User: A loop arginine, with both an acid and a base from the binder beside it, marks this site on a bacterial OmpA-like domain-containing protein.

Target: MIDRLTVRVNFDTDKAVIRKADTGELQKAIAFVKKYPGYDISIEGHTDNVGKDKYNQALSERRAAAVKKYLVENGAANADKIKPTGYGKTRPIADNKTAEGKFRNRRVEILILSE

Starting minibinder: MDIYIILYIIIQRLYEIVLKSNDPILEYYFLDLLEAFKDYVEALRRNEEDDGDDDGDDDDEELEDKERVVIVRIKDFNEVLDRHLRQ

Folding the sequences together gives this model.
Amino acid sequence: MIDRLTVRVNFDTDKAVIRKADTGELQKAIAFVKKYPGYDISIEGHTDNVGKDKYNQALSERRAAAVKKYLVENGAANADKIKPTGYGKTRPIADNKTAEGKFRNRRVEILILSE
Amino acid sequence: MDIYIILYIIIQRLYEIVLKSNDPILEYYFLDLLEAFKDYVEALRRNEEDDGDDDGDDDDEELEDKERVVIVRIKDFNEVLDRHLRQ
């Protein structure tokens, strides 16, 4: 792993209004990935602990896939360089007992991998 | 008019209010709530279409789980909203 970026995005939208909310985070993701042309990229989806394992696994997979789709559609990287993975609720970085901790755990991480 | 369509219209109006707050943290909590609500509504609509199917037990568990997620997202949004309003 050469570098890492954590972003907060909502992926259940084809609507322009919701896309405005995500624009800043997704622009950060594009700029970040473009700094590393030719590198393999891992996109990790993560959730808080609310809901069952099956629910959170599916959600985390959707989030990772949506970020991949966005990066490819905006020309930031080739699809064959990006591996999306969902980790469900298994990798918390903050306390799930607080609203702020749950918010921090509901995230996507973009990893630049060494060759 | 379908009750779910009415609820989506109301929620879009609430989102406009949240956007006017200029609080991106509050906005992200609202979007998490909206995502959970859409998942729950989609499960409700699927369950209504499967009326008379023998596999309703798995659908009930999924529906209850999605409902619980919505409840927690409402609680978290209200907490953050209260904090925003005290500023």
């Amino acid at each position: 792993m050469i570098d890492r970026l954590t972003v907060r995005v909502n992926f259940d939208t084809d609507k322009a209004v919701i896309r405005k909310a995500d624009t800043g985070e997704l622009q950060k993701a594009i700029a970040f990935v473009k700094k590393y042309p030719g590198y393999d990229i891992s996109i990790e989806g993560h959730t808080d602990n609310v809901g069952k394992d099956k629910y959170n696994q599916a959600l985390s997979e959707r989030r990772a896939a949506a970020v991949k789709k966005y990066l490819v559609e905006n020309g930031a990287a080739n699809a064959d360089k990006i591996k999306p993975t969902g980790y469900g609720k298994t990798r918390p970085i903050a306390d799930n007992k607080t609203a702020e901790g749950k918010f921090r755990n509901r995230r996507v991480e973009i990893l630049i991998l060494s060759e | 008019m379908d009750i779910y369509i009415i609820l989506y219209i109301i929620i879009q109006r609430l989102y406009e209010i949240v956007l006017k707050s200029n609080d991106p943290i509050l906005e992200y909590y609202f979007l998490d709530l909206l995502e959970a609500f859409k998942d729950y509504v989609e499960a409700l609509r699927r369950n209504e279409e499967d009326d008379g199917d023998d596999d309703g037990d798995d659908d009930d568990e999924e529906l209850e789980d999605k409902e619980r997620v919505v409840i927690v997202r409402i609680k978290d949004f209200n907490e953050v909203l209260d904090r925003h309003l005290r500023q």

How do they meet?

Advisor: That is target Arg106. Binder helix 2 runs past it and target Arg8, Arg62 and Arg63, while helix 3 reaches from target Val50 to Lys102. Every structure and outcome here is a computed prediction, not a measurement.

User: The first candidate is D32E+D65V. Binder Asp32 forms salt bridges with target Arg8, Arg63 and Arg106, and binder Asp65 hydrogen-bonds to the target's Lys52 backbone. What happens?

Advisor: It ranks lower than the start, which remains the parent, the design that receives the next substitutions. The binder cannot be placed reliably, and neither substitution can be blamed alone.

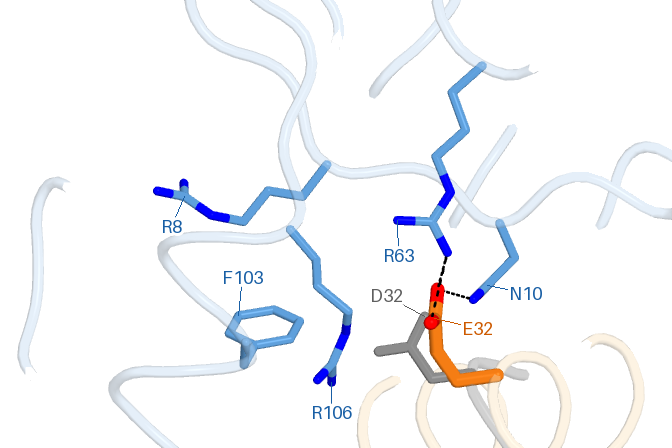
D32E near target Arg8, Arg63 and Arg106, with the old side chain gray, the new one orange and target residues blue. Each close-up shows one of several predicted models, with close polar atoms joined by dashes; the discussion ignores those that don't recur across predictions.

User: What about F30Y? Binder Phe30, on helix 2, has no consistent target contact.

Advisor: Predicted affinity is far higher, and this becomes the parent. Tyr30 also lacks a steady partner, but binder Asp39 now packs against and hydrogen-bonds to target Tyr55, and no longer sits near like-charged target Asp12. The benefit may be indirect.

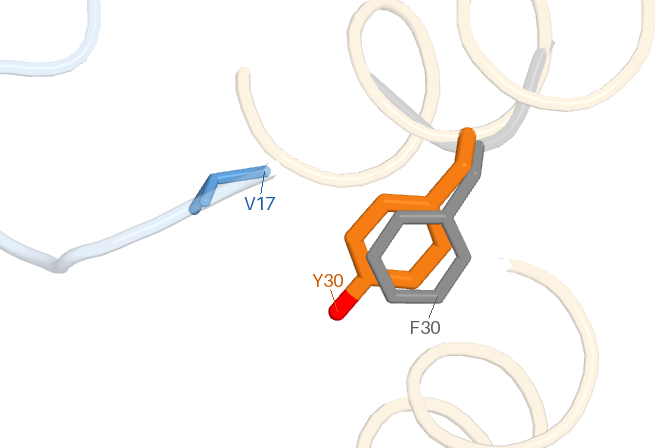
F30Y with target Val17.

User: And E35D? Binder Glu35, on helix 2, touches target Leu59 and pairs with Arg62 and Arg63.

Advisor: It ranks far lower. Asp35 keeps only the Arg63 bridge, probably because it is one carbon too short to reach the other partners.

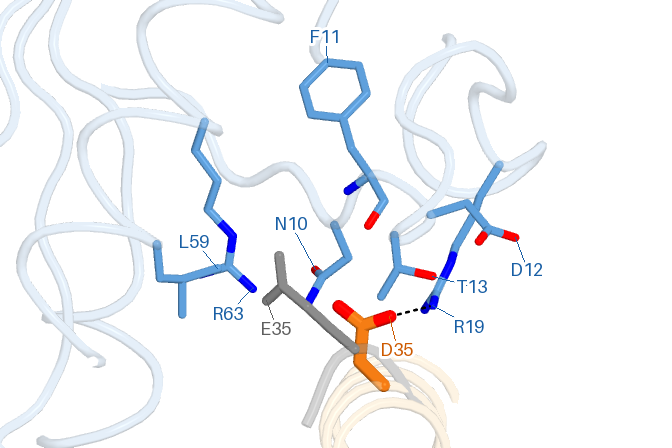
E35D with target Leu59 and Arg63.

User: D60L replaces a helix 3 aspartate with no regular partner on the target. Does it matter?

Advisor: The ranking hardly moves, so the parent stays. Leucine finds no partner either.

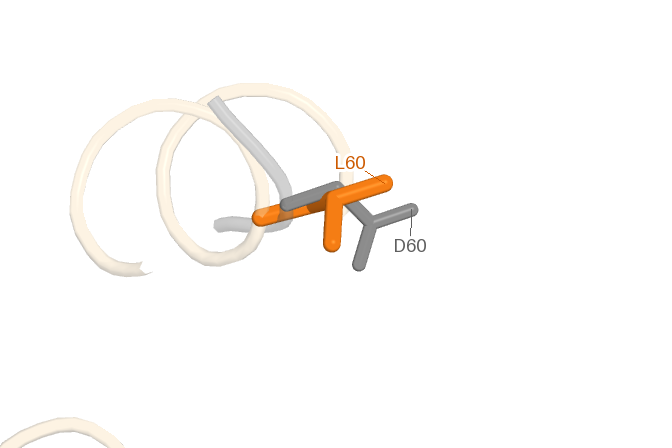
D60L, with no target residue close enough to draw.

User: How about K38N+D50A, on helix 2? Binder Lys38 pairs with target Asp12, while binder Asp50 makes no lasting contact.

Advisor: This candidate ties with the parent and is set aside. Asn38 only grazes target Asp12 and Thr13, and Ala50 stays out of the interface.

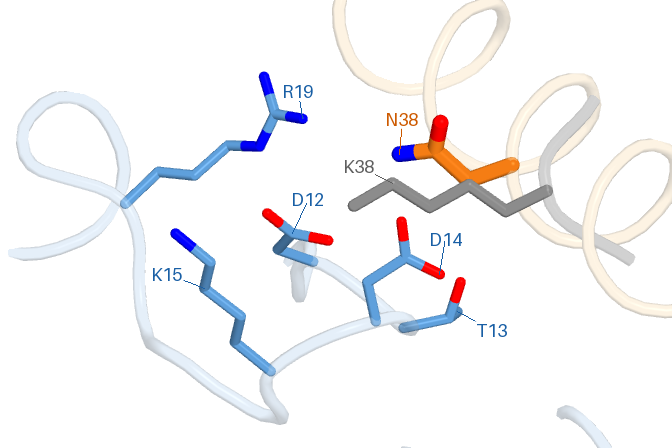
K38N with target Asp12 and Thr13.

User: And K38N alone, changing just that partner of target Asp12?

Advisor: Predicted affinity is again about level. Asn38 merely brushes Asp12, suggesting that the salt bridge adds little.

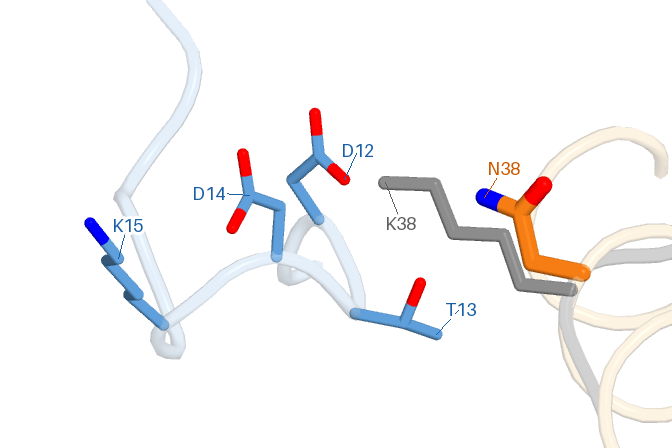
K38N with target Asp12 through Lys15.

User: In D32L+E35Q, binder Asp32 starts out engaging target Arg8, Asn10 and Arg106, and binder Glu35 meets target Leu59, Arg62 and Arg63. The result?

Advisor: The calculation strongly disfavors it, and no dependable binding arrangement emerges. Removing two negative charges opposite an arginine cluster is the likely cause, though their shares cannot be separated.

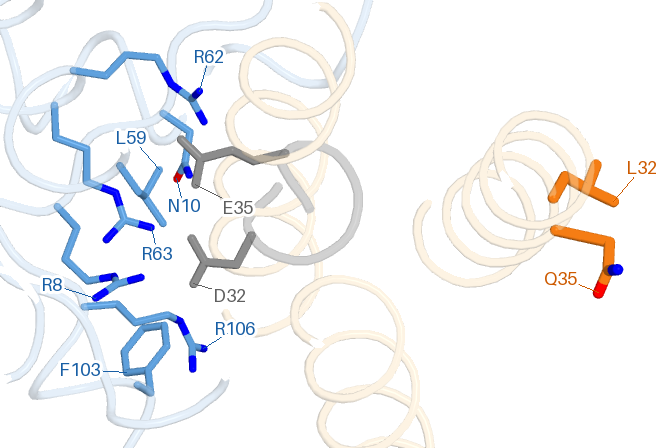
D32L+E35Q laid onto the parent's pose, with target Arg8, Arg62, Arg63 and Arg106.

User: What of V18N+Y29V? Binder Val18, on helix 1, touches target Ile18. Binder Tyr29, on helix 2, lies against target Ala99 and Phe103 and hydrogen-bonds to the Ala99 backbone.

Advisor: It underperforms badly in silico. Neither new residue holds a target contact, and binder Asp65 loses its backbone bond, although binder Ile25 reaches Phe103. Lost nonpolar packing at either position could be responsible.

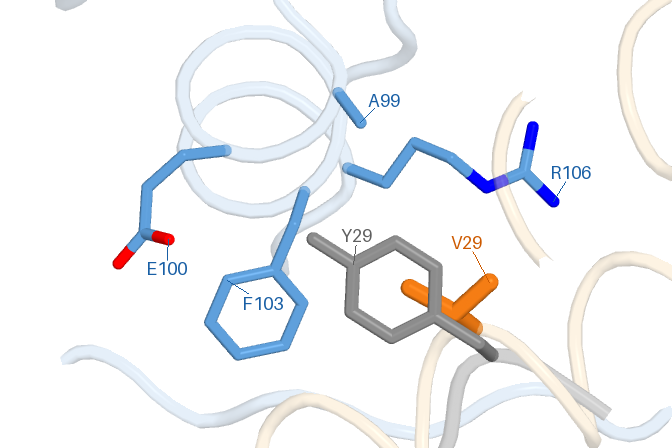
Y29V with target Ala99 and Phe103.

User: Q12I? Binder Gln12, on helix 1, just skims target Lys15.

Advisor: It ranks about the same and is not kept. Ile12 has no stable contact, so the position looks peripheral.

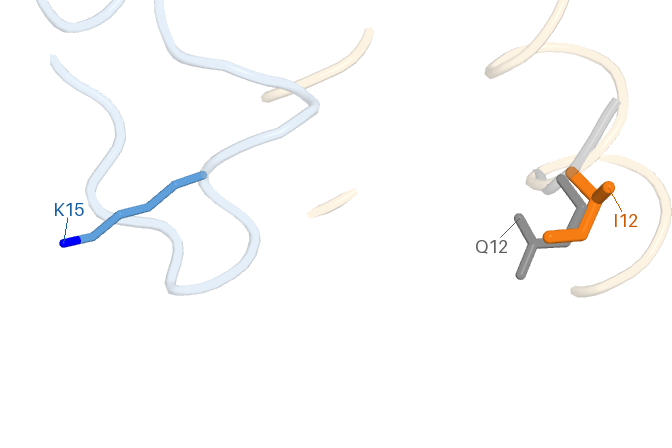
Q12I with target Lys15.

User: How does D76L fare? Binder Asp76, on helix 3, rests on target Ala99 and pairs with Lys102.

Advisor: It is predicted to weaken binding greatly. Leucine packs against both residues but cannot form the salt bridge, which suggests that charge matters more than packing here.

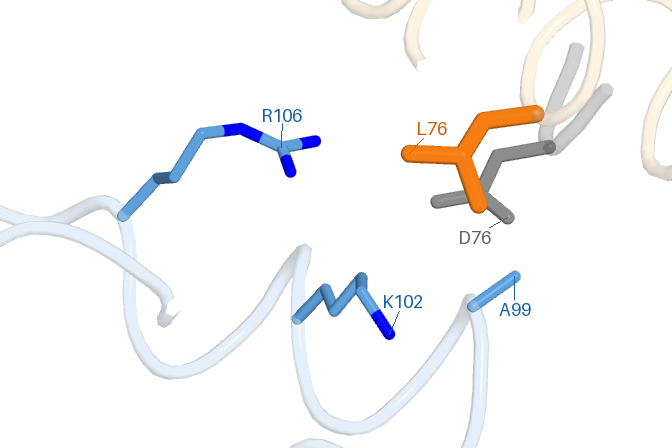
D76L with target Ala99 and Lys102.

User: And D65E? Binder Asp65 sits against the target loop at Gly51 and Lys52, bonding to its backbone.

Advisor: Predicted affinity is lower. Glu65 keeps those contacts and adds target Tyr55, but binder Asp39 loses its packing on that ring, and binder Tyr15 leaves target Val17. The longer side chain may disturb the wider fit.

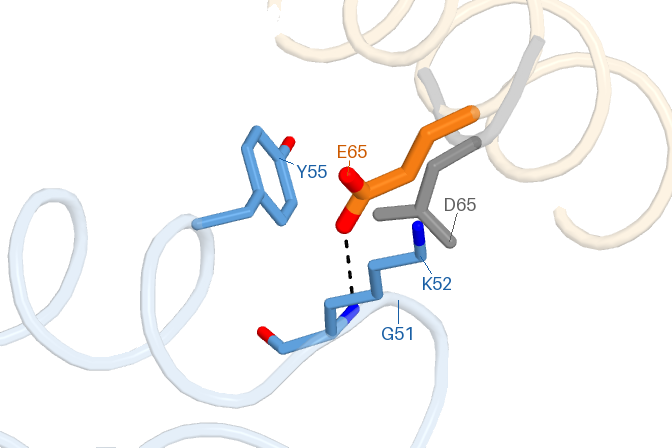
D65E with target Gly51, Lys52 and Tyr55.

User: What about E61D? Binder Glu61, on helix 3, packs and pairs with target Lys52.

Advisor: There is no clear change, and the parent stands. Asp61 scarcely reaches Lys52, so this bridge seems dispensable.

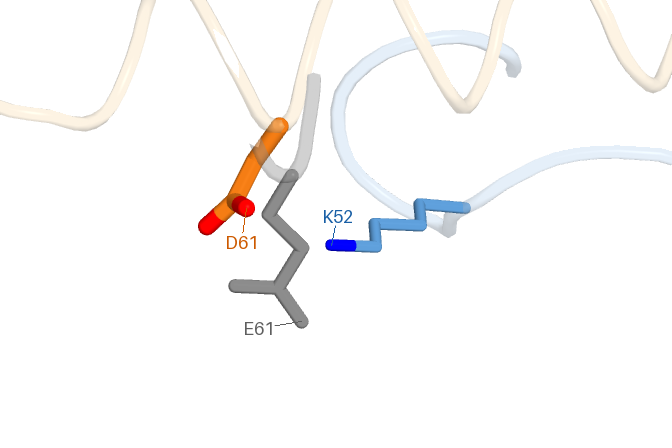
E61D with target Lys52.

User: P24I+K66L changes binder Pro24, on helix 2 without a steady partner, and binder Lys66, on helix 3 against target Tyr55. What follows?

Advisor: The pair ranks higher and becomes the parent. Ile24 packs against target Lys20 and Ala21, while Leu66 stays on Tyr55. Binder Tyr28 gains a hydrogen bond to target Glu25, and binder Lys38 engages target Asp14 and the Asp12 backbone. Added nonpolar contact plausibly helps, but neither substitution can take sole credit.

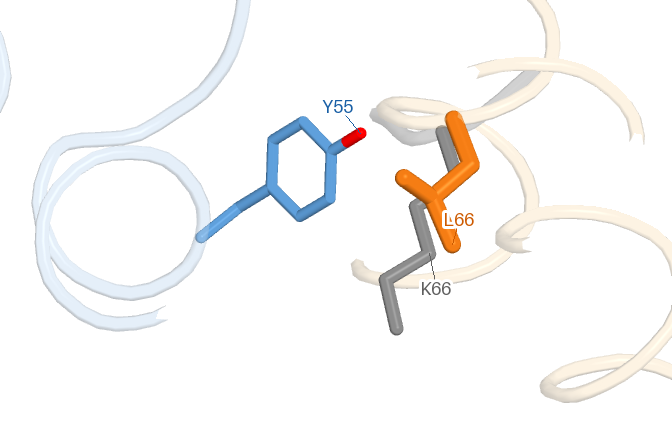
K66L with target Tyr55.

User: Then Y28F? Binder Tyr28 touches target Ala21, Glu25 and Phe103, with that hydrogen bond to Glu25.

Advisor: The calculation has no real preference, so tyrosine stays. Phe28 keeps the packing and adds target Arg8, implying that the hydroxyl is optional.

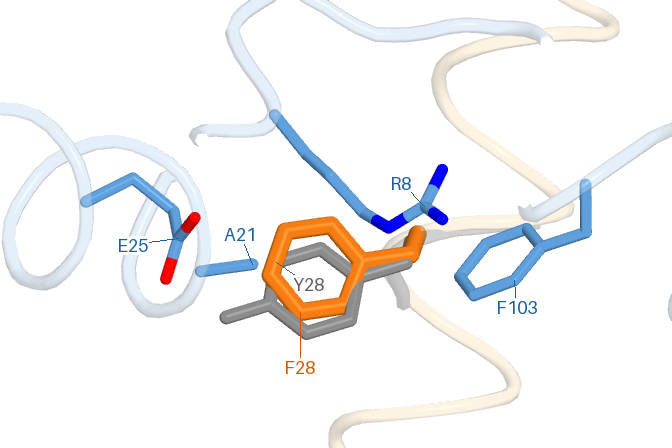
Y28F with target Arg8, Ala21, Glu25 and Phe103.

User: And Y15R+Y28F, which also changes the helix 1 tyrosine lying on target Val17 and Ile18?

Advisor: It roughly matches the parent and is not adopted. Arg15 pairs with target Asp14 instead, and Phe28 touches target Arg8, Ala21 and Phe103. The new bridge may offset lost packing.

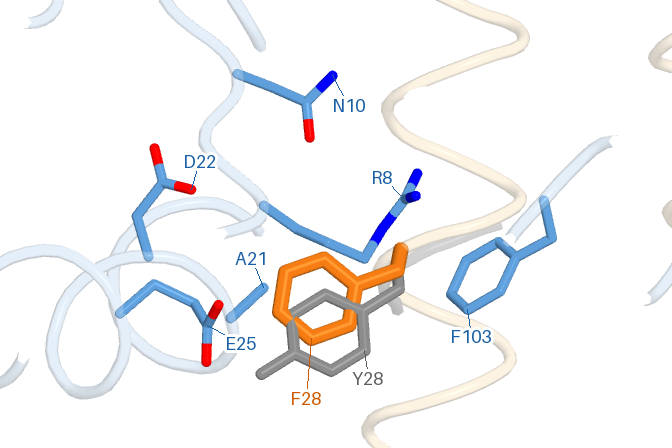
Y28F with target Arg8, Ala21 and Phe103.

User: What does L66I do, where binder Leu66 meets target Tyr55?

Advisor: Predicted binding is essentially unchanged, and leucine remains. Ile66 covers the same ring, which apparently accepts either branching pattern.

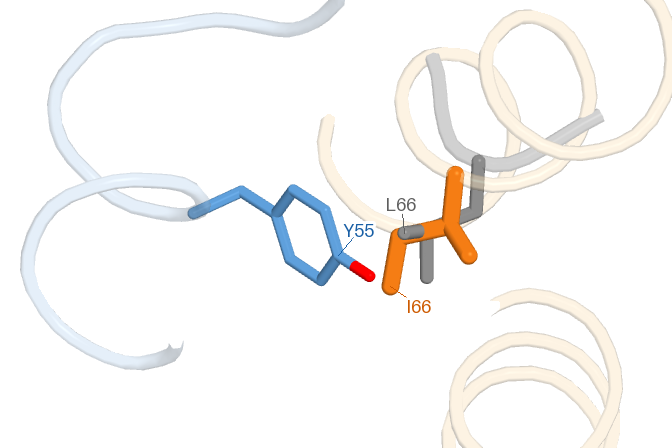
L66I with target Tyr55.

User: E42R+D58E alters binder acids on helices 2 and 3, neither in regular contact with the target. Any effect?

Advisor: It ranks alongside the parent, which is retained. Arg42 pairs with target Asp12 but approaches target Arg62, so attraction and repulsion may cancel. Binder Glu58 finds no partner.

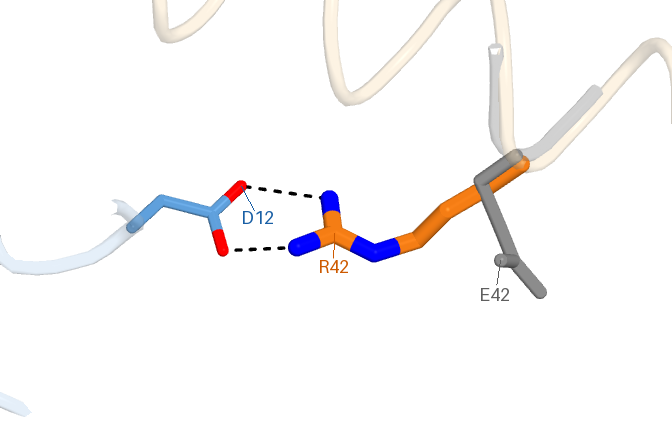
E42R with target Asp12.

User: How about D32N? Binder Asp32 now hydrogen-bonds to target Asn10, and packs and pairs with Arg106.

Advisor: This candidate underperforms in silico. Asn32 still lies on Arg106 but loses both the salt bridge and the hydrogen bond. Since the two side chains are similar in size, the missing charge is the likely reason.

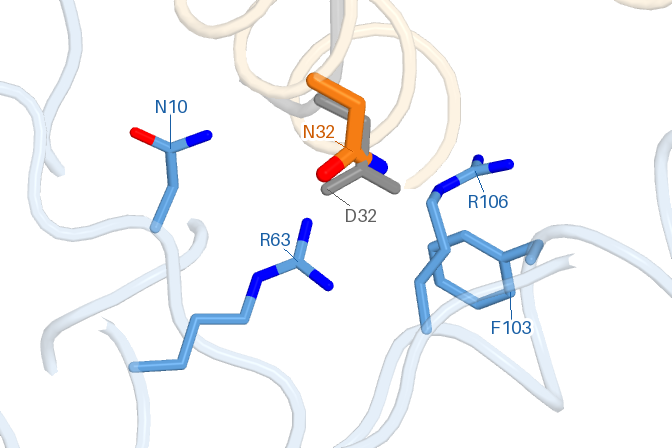
D32N with target Asn10 and Arg106.

User: And E35H+V69L? Binder Glu35 contacts target Asn10, Leu59 and Arg63, while binder Val69, on helix 3, touches target Val50.

Advisor: It is disfavored by the calculation. His35 keeps only Leu59. Leu69 adds target Tyr55, while binder Asp65 loses its bond to the target's Lys52 backbone. Losing the acid could explain this, as could crowding by the larger leucine.

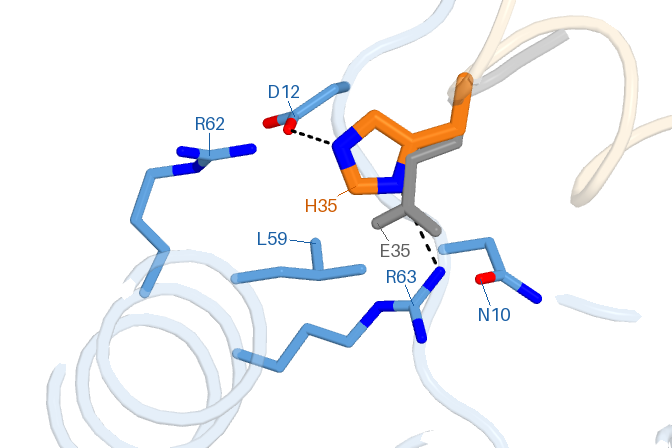
E35H with target Asn10, Leu59 and Arg63.

User: Which design ranks highest overall?

Advisor: The one carrying P24I+F30Y+K66L, which ranks far above the start and has a confidently predicted interface.

Final sequence: MDIYIILYIIIQRLYEIVLKSNDIILEYYYLDLLEAFKDYVEALRRNEEDDGDDDGDDDDEELEDLERVVIVRIKDFNEVLDRHLRQ

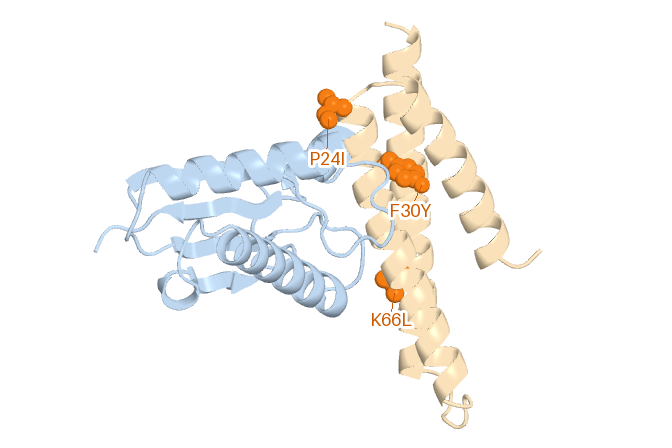
The final complex, with the target pale blue, the binder pale orange and side chains that differ from the start as orange spheres.

User: What does this target want from a binder?

Advisor: The predictions favor acids of suitable length opposite its basic residues: binder Asp32 at target Arg106, binder Glu35 at target Arg63, and binder Asp76 at target Lys102. They also prefer the short binder Asp65 against the target's Lys52 backbone.

Around these, they favor tyrosine at binder position 30 and nonpolar packing. That packing includes binder Val18 and Tyr29 on target Ile18 and Phe103, and binder Ile24 and Leu66 on target Ala21 and Tyr55, though each pair is supported only jointly.

Binder positions 12, 28, 38, 60 and 61 tolerate the substitutions tried. What the predictions discourage is neutralizing the key acids, shortening Glu35, lengthening Asp65, or giving up the Val18 and Tyr29 contacts together.